# Reading a nanobody interface, swap by swap

A methionine on a loop offers a greasy side chain within a largely polar, helical site. It belongs to our target, a Rap1a/Tai family immunity protein from Polynucleobacter.

Target sequence: MKYRLYILASSLYVMATAQAVAQEKIRVPSTQEVISTCKTPSSPESRSFCIGYVTAVYDSYMVSRKPKKVESLICMNQPASTRDEVIADLTKWSDKHPEYAMEPAAGNILRFFSERFPCKKSVKR

Starting nanobody: QVQLVESGGGLVQAGGSLRLSCAASGSIISDYVTGWYRQAPGKQRELVAAISSGGTIYYADSVKGRFTLSRDNAKNTVYLQMNSLKPEDTAVYYCNVGYNPDYWGQGTQVTVSS

Here is the predicted structure of the unmutated complex.
């Protein structure tokens, strides 16, 4: 019985890996899940995930606005902040909003960007 | 991985008080957002109160002024003090450390009789 489990376990490892991937529904990560990868000291792998995720959310948003001339809510017209500075600001911002922890990360990353880099409105004289 | 033990629920008269506890092991609770959620029969689970790693506290409007969230880092425990309880507060209360949103424990039942 134990050795049958090992032979089946090789097949089950392959099938379980496929079933684990197939059973895991496509799910938007929560704000806390992404932000936890951003905090120092994180592993280099976790840090790379954080930067990649945050950058991809921002870049995808900006690309989506151009084809339809849809007005952006995010304006990075300021002197360049480094990626590390923006990520640190994001983690501080997230700490001020524990109510967002379980919400989709992408939405809150964009909310953060719109607050941190707001677009100026025309000033009427 | 964080293991959580929720306690402190029970039956109480309207106007009464209860104190819920969320004790963690396996991780330092103050490194994460910790939230209390509740779910009444036939309703969606809703956030009641949360404390961030930096100590910022949020309360839902329906409980503000009546509920107090606190954290005891030495005991690795978060407390929800519930005062002036109303029948509308009747629900199963869940503690969650926001690092693992896929896991909800058994919760603790709070029943407020009128």
């Amino acid at each position: 019985m134990k050795y049958r489990l090992y032979i089946l376990a090789s097949s089950l490892y392959v099938m379980a890996t496929a079933q684990a991937v197939a059973q895991e529904k496509i799910r938007v990560p929560s704000t806390q899940e992404v932000i936890s990868t951003c905090k120092t000291p994180s592993s280099p792998e976790s840090r790379s995930f954080c930067i990649g995720y945050v950058t991809a959310v921002y870049d995808s948003y900006m690309v989506s606005r151009k084809p339809k001339k849809v007005e952006s809510l995010i304006c990075m017209n300021q002197p360049a902040s480094t990626r590390d500075e923006v990520i640190a600001d994001l983690t501080k911002w997230s700490d001020k909003h524990p109510e967002y922890a379980m919400e989709p990360a992408a939405g809150n990353i964009l909310r953060f960007f719109s607050e941190r880099f707001p677009c100026k409105k025309s000033v009427k004289r | 991985q964080v293991q959580l033990v929720e306690s402190g629920g029970g039956l109480v008269q309207a106007g009464g008080s209860l104190r819920l506890s969320c004790a963690a092991s396996g991780s330092i609770i103050s490194d994460y957002v910790t939230g209390w959620y509740r779910q009444a029969p036939g309703k969606q689970r809703e956030l009641v109160a949360a404390i961030s790693s930096g100590g910022t506290i949020y309360y839902a409007d329906s409980v503000k002024g009546r509920f107090t969230l606190s954290r005891d880092n030495a005991k690795n425990t978060v407390y929800l003090q519930m005062n002036s309880l109303k029948p509308e507060d009747t629900a199963v209360y869940y503690c969650n450390v926001g690092y693992n949103p896929d896991y909800w424990g058994q919760g603790t039942q709070v029943t407020v009789s009128s």

Numbering runs sequentially along each chain, without an antibody scheme. Every structure and binding outcome here comes from computation, and none from measurement.

That methionine, target Met102, meets the binder's framework and its third binding loop, CDR3. CDR2 hydrogen-bonds to target Asp95 and, with CDR1, rests against target Pro98. Each candidate makes one or more swaps in the incumbent, the best binder so far.

## Gly98→Ser

Would Gly98→Ser make the nanobody bind any differently?

Result: Yes, far more weakly, by prediction. In CDR3, Gly98 only grazes target Ser30, Gln32 and Met102, yet the serine candidate cannot be placed reliably. The loop may need glycine's small size or backbone freedom, and Gly98 stays.

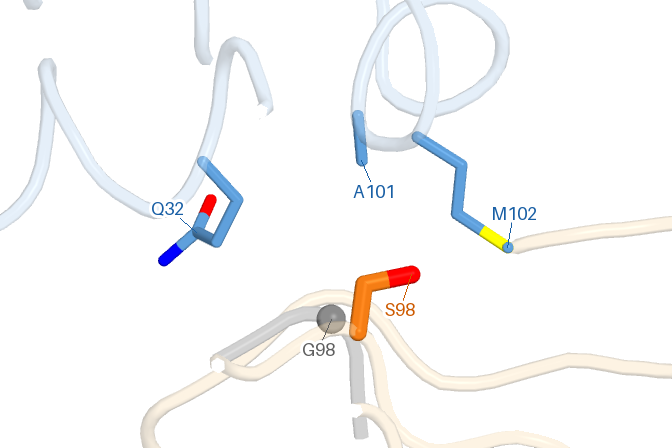
Gly98→Ser, with the old residue gray, the new orange, and target Gln32, Ala101 and Met102 blue. Each close-up shows one of several predicted models, with close polar atoms joined by dashes; the description keeps to bonds found in a majority of the models.

## Thr56→Tyr

What does Thr56→Tyr do to recognition of the target?

Result: Predicted recognition improves, giving a new incumbent. The CDR2 threonine lies against target Lys96 and Pro98; tyrosine also reaches Asp95, plausibly because its ring covers more surface. Elsewhere, binder Gly98 gains a backbone hydrogen bond to target Gln32.

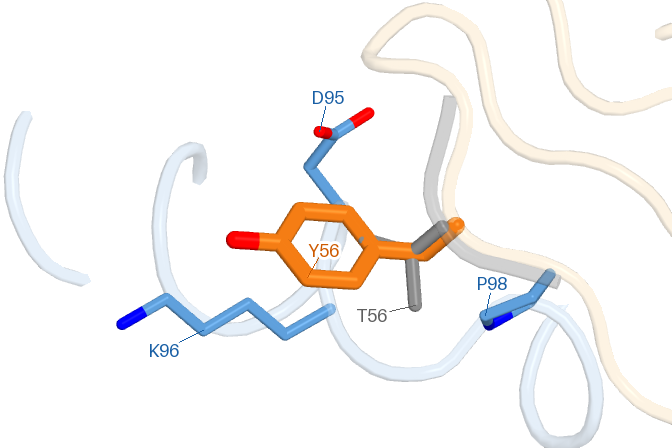
Thr56→Tyr beside target Asp95, Lys96 and Pro98.

## Tyr32→Glu/Ile51→Leu/Asp102→Asn

Should Tyr32→Glu/Ile51→Leu/Asp102→Asn bind worse than the incumbent?

Result: Yes, far worse in the model. In the incumbent, Tyr32 leans on target Ser36, Ile51 brushes target Pro98, and Asp102 forms a salt bridge with target Arg27. The candidate has no dependable structure, and we cannot single out one swap.

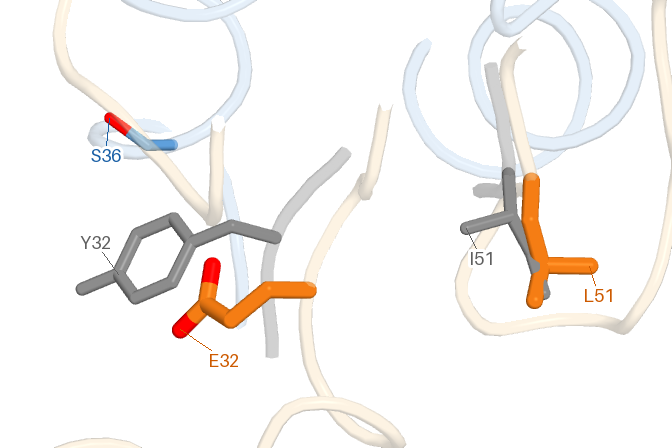
Tyr32→Glu/Ile51→Leu with target Ser36.

## Ser52→Ala/Tyr56→Phe/Asn100→Leu

Does the nanobody bind better with Ser52→Ala/Tyr56→Phe/Asn100→Leu?

Result: No, it is predicted to bind far worse, with no clear placement. Alanine removes the Ser52 hydroxyl that bonds to target Asp95, a plausible cost. But binder Tyr56 also loses its hydroxyl, and Asn100, skimming target Glu33, turns hydrophobic, so the cause remains open.

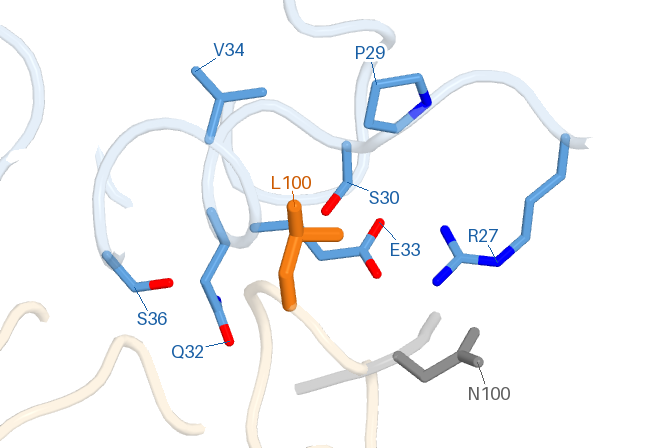
Asn100→Leu, overlaid on the earlier pose, near target Ser30, Gln32 and Glu33.

## Tyr58→Val

Up, down or flat: where does binding go after Tyr58→Val?

Result: Predicted binding goes sharply down. Tyr58 in CDR2 lies against target Glu99, and a short, branched valine probably cannot replace that broad surface. The candidate's own contacts are too uncertain to read.

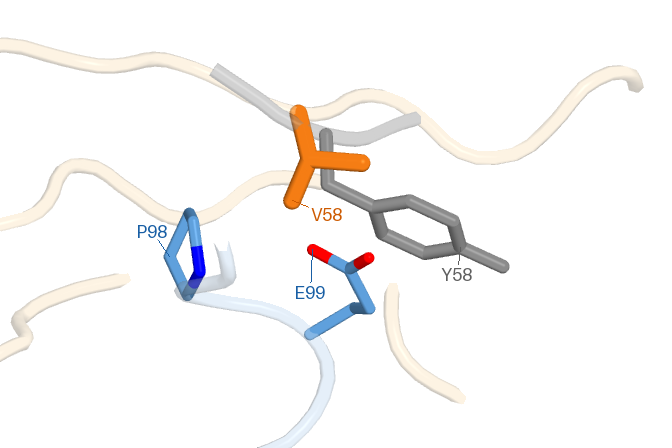
Tyr58→Val beside target Pro98 and Glu99.

## Val33→Ile/Ala50→Ile/Gly98→Tyr

Would Val33→Ile/Ala50→Ile/Gly98→Tyr change the strength of binding?

Result: Yes, modelled binding is much weaker. Binder Val33 nestles against target Gln32, Pro98 and Ala101, Ala50 meets target Pro98, and Gly98 bonds to target Gln32. All three grow and no convincing complex emerges, suggesting crowding without locating it.

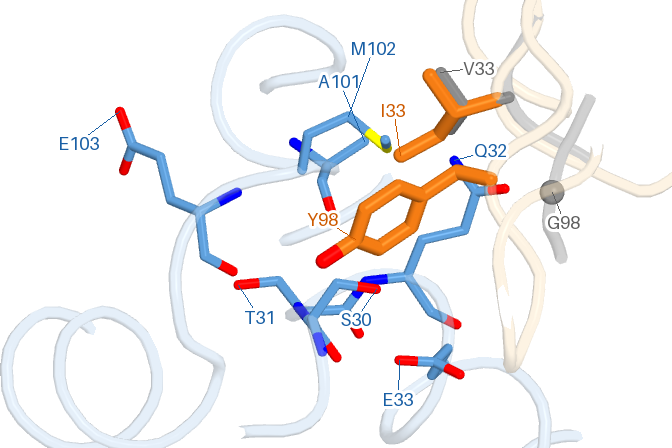
Val33→Ile/Gly98→Tyr, overlaid on the earlier pose, near target Gln32, Ala101 and Met102.

## Tyr99→Gly

How does Tyr99→Gly affect recognition?

Result: Computed recognition improves, and this candidate becomes the incumbent. The CDR3 tyrosine scarcely reaches target Gln32 and Glu33, whereas glycine makes a backbone hydrogen bond to target Ser30. Binder Gly98 loses its bond to target Gln32. Shedding an underused ring may let the loop settle more comfortably.

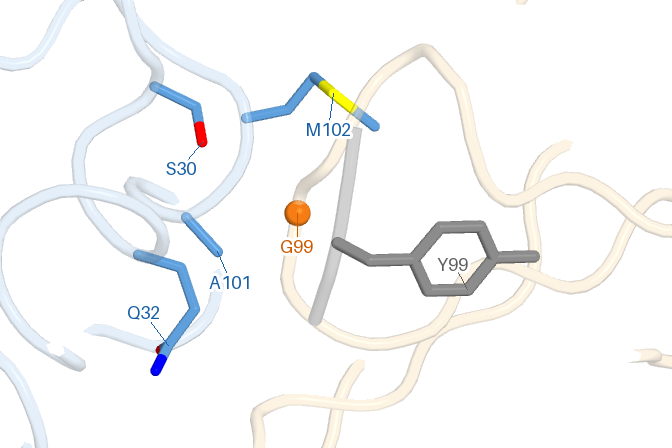
Tyr99→Gly near target Ser30 and Gln32, with the old binder overlaid on the new pose.

## Ser52→Thr

Should we expect Ser52→Thr to bind worse than the incumbent?

Result: Yes, the prediction is far worse, with no trustworthy placement. Ser52 in CDR2 hydrogen-bonds to both backbone and side chain of target Asp95 and touches target Pro98. Threonine keeps a hydroxyl, so its extra methyl probably crowds this spot or misdirects the bonds.

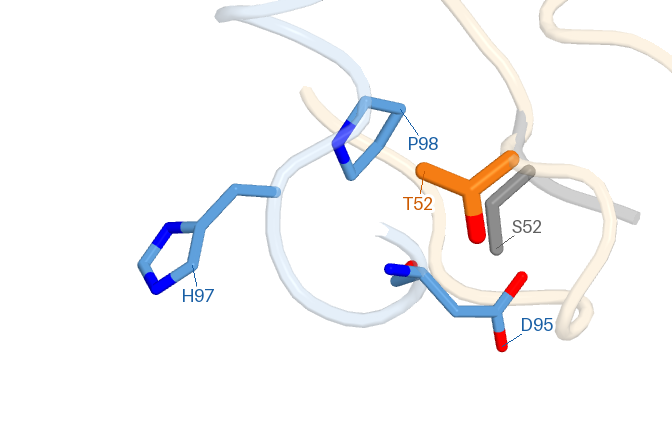
Ser52→Thr, overlaid on the earlier pose, beside target Asp95, His97 and Pro98.

## Asp102→Thr

Is binding better with Asp102→Thr?

Result: No, it is predicted to be about the same, so the incumbent stands. This CDR3 position trades its salt bridge with target Arg27 for a hydrogen bond to target Gln32 and contact with Met102. Binder Asn96 and Pro101 lose that methionine, and Gly99 loses its bond to target Ser30. Gains and losses seem to cancel.

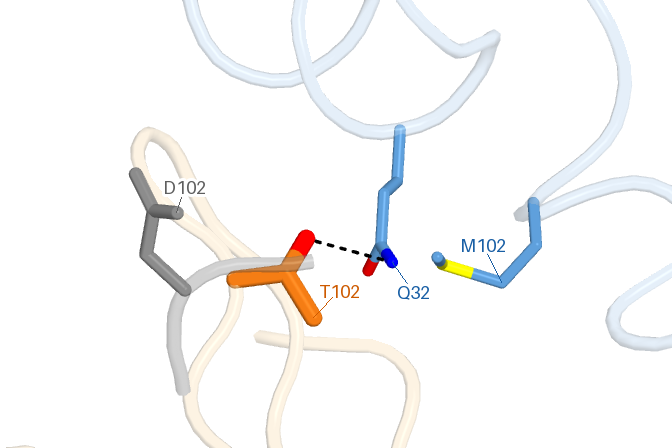
Asp102→Thr near target Gln32 and Met102, with the old binder overlaid on the new pose.

## Asn96→Met

After Asn96→Met, is binding up, down or flat?

Result: Flat in the model, and the swap is dropped. Either CDR3 side chain touches target Met102. Binder Asp102 leaves target Arg27 for Ser30 and Met102, nearing the like-charged Glu33, while binder Gly99 and Pro101 lose contacts. That reshuffle may offset any hydrophobic gain.

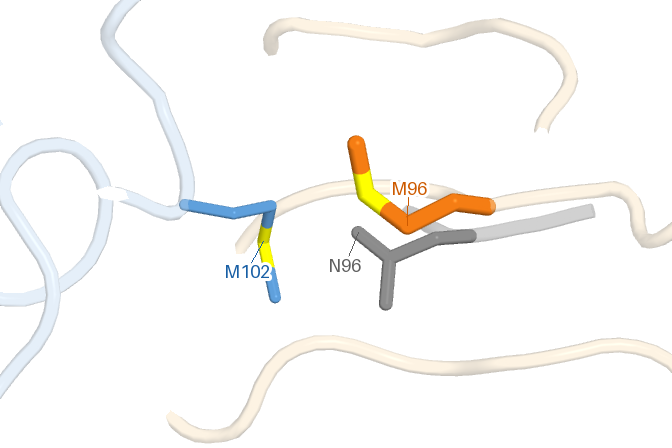
Asn96→Met beside target Met102.

## Ala50→Met

Would Ala50→Met bind any differently from the incumbent?

Result: Yes, it is expected to bind more weakly. Both residues at this CDR2 position rest on target Pro98, so the contacts do not explain the loss. Space may simply be limited.

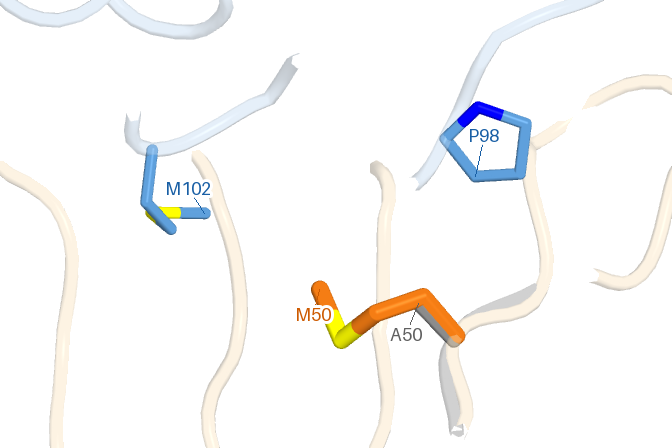
Ala50→Met beside target Pro98 and Met102.

## Asp31→Glu

What happens to recognition with Asp31→Glu?

Result: Predicted recognition is essentially unchanged, and Asp31 stays. Its backbone hydrogen bond from CDR1 to target Lys39 gives way to a glancing touch. CDR3 contacts also reshuffle as they do with Asn96→Met, again with no evident net cost.

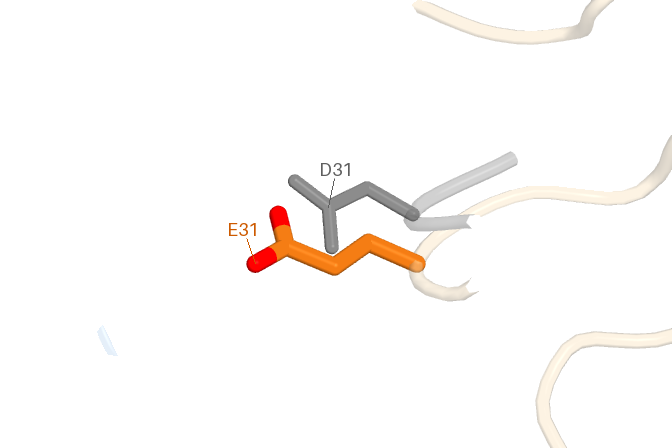
Asp31→Glu, with no target residue near enough to draw.

## Ile28→Thr/Asn96→Leu/Asp102→Thr

Should Ile28→Thr/Asn96→Leu/Asp102→Thr bind less well than the incumbent?

Result: No, it is predicted to bind better, and all three swaps carry forward. Binder position 28 has no lasting contact either way, and Leu96 still meets target Met102. Thr102 gives up the salt bridge but touches that methionine and hydrogen-bonds to target Gln32 and Glu33. Binder Gly99 shifts its bond from target Ser30 to Gln32, and binder Pro101 leaves the methionine. Since Asp102→Thr alone is neutral, the gain may depend on the combination.

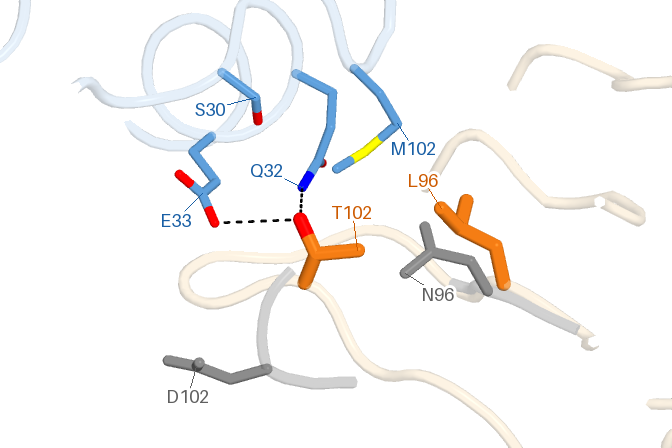
Asn96→Leu/Asp102→Thr near target Gln32, Glu33 and Met102, with the old binder overlaid on the new pose.

## Ser52→Arg/Ser53→Tyr/Asn100→Ile

Does Ser52→Arg/Ser53→Tyr/Asn100→Ile improve binding?

Result: No, computed binding is far worse, and the complex is unresolved. Both binder serines bond to target Asp95, Ser53 also bonds to target Lys39, and Asn100 rests on target Glu33. Bulkier replacements probably disrupt these polar contacts, though their separate effects are unknown.

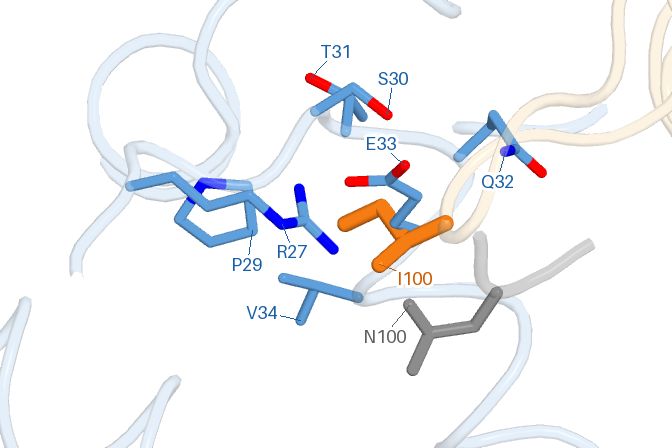
Asn100→Ile, overlaid on the earlier pose, near target Ser30, Gln32 and Glu33.

## Leu96→Ile

Up, down or flat with Leu96→Ile?

Result: Predicted binding goes down. Leucine sits against target Met102, which isoleucine hardly reaches, and binder Thr102 loses a hydrogen bond to target Glu33. Both isomers are hydrophobic, so branching next to the backbone is the likely problem.

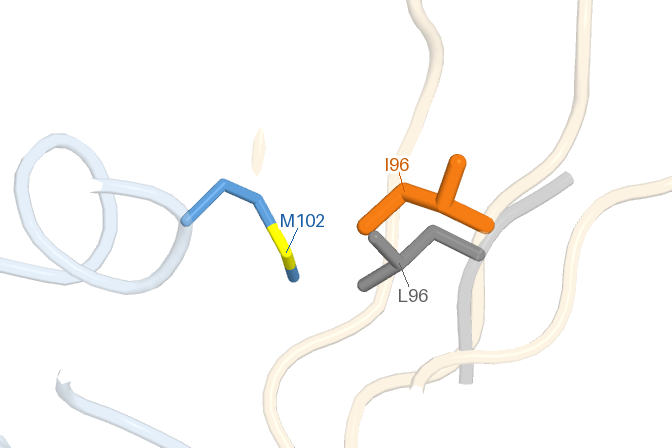
Leu96→Ile beside target Met102.

## Thr28→Ile

Would the reversal Thr28→Ile alter binding?

Result: No, modelled binding is about the same, and Thr28 remains. Neither residue at this CDR1 position holds a target contact. That points to binder positions 96 and 102 as the source of the earlier triple swap's gain.

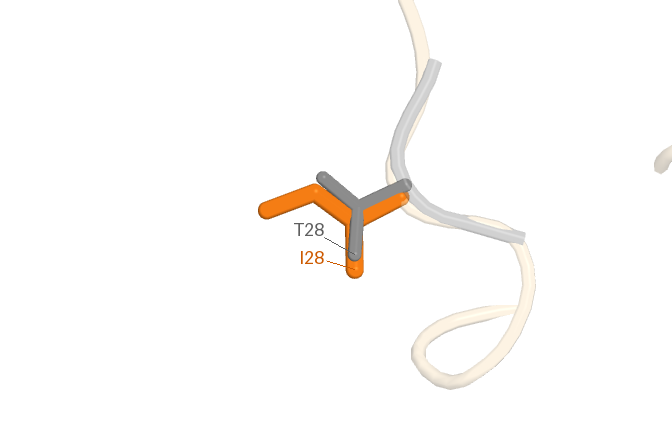
Thr28→Ile, with no target residue near enough to draw.

## Ser52→Asp

How does recognition respond to Ser52→Asp?

Result: Predicted recognition suffers badly, and no reliable arrangement emerges. Serine can donate a hydrogen bond to target Asp95, whereas aspartate is larger and would bring a like charge. Alongside the threonine result, this suggests a need for both small size and a hydroxyl.

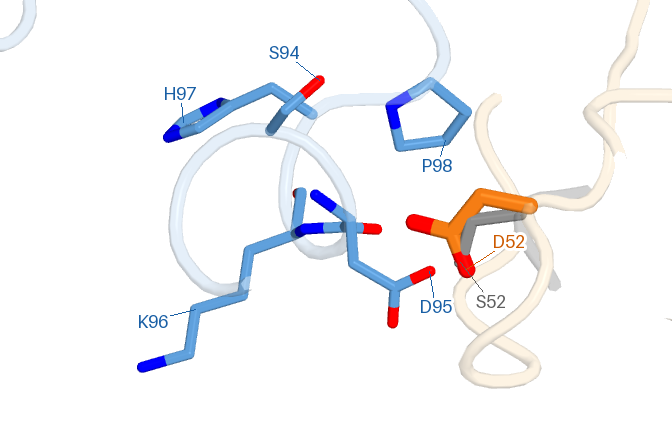
Ser52→Asp, overlaid on the earlier pose, near target Asp95, Lys96 and Pro98.

## Gly99→Asp

Should Gly99→Asp bind worse than the incumbent?

Result: Yes, worse by prediction. Binder position 99 loses its backbone bond to target Gln32 and keeps no steady contact. Although binder Gly98 picks up such a bond, Thr102 loses its bonds to target Gln32 and Glu33. Glycine outperforms both tyrosine and aspartate, perhaps because it lets the loop bend.

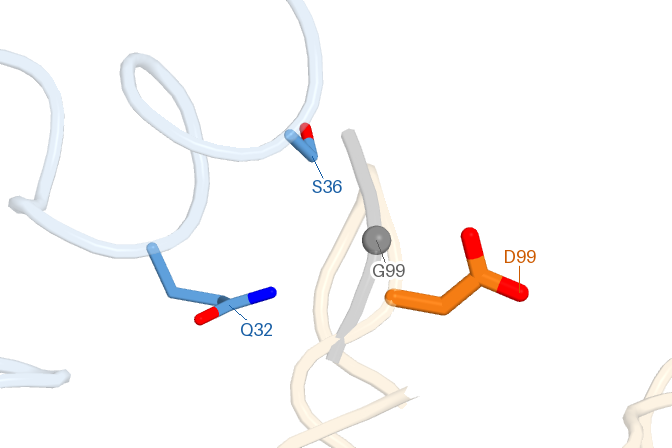
Gly99→Asp near target Gln32 and Ser36.

## Ile28→Thr/Thr56→Tyr/Asn96→Leu/Tyr99→Gly/Asp102→Thr

The best design carries these five swaps. It is predicted to bind far better than the start, with a confidently modelled interface.

Final sequence: QVQLVESGGGLVQAGGSLRLSCAASGSTISDYVTGWYRQAPGKQRELVAAISSGGYIYYADSVKGRFTLSRDNAKNTVYLQMNSLKPEDTAVYYCLVGGNPTYWGQGTQVTVSS

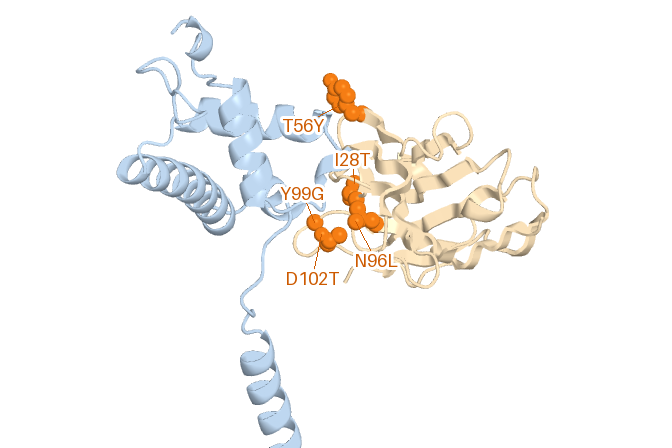
The final complex, with the target pale blue, the binder pale orange and changed side chains as orange spheres.

So what does this target want? At target Asp95, the predictions favor small hydrogen-bonding partners: binder Ser52 most clearly, supported by Ser53 and the Gly54 backbone. Along that helix, through target Glu99, they favor tyrosine rings at binder positions 56 and 58, and a small Ala50 against target Pro98.

Around target Met102, they favor hydrophobic Leu96 together with small, polar Thr102, beside the binder's unvaried Tyr37 and Trp104. Binder glycines at 98 and 99 appear to help CDR3 reach target Gln32 and Glu33.

In the binder, the predictions argue against branching or negative charge at 52, bulk at 50, valine at 58, isoleucine at 96, and the side chains tried at 98 and 99.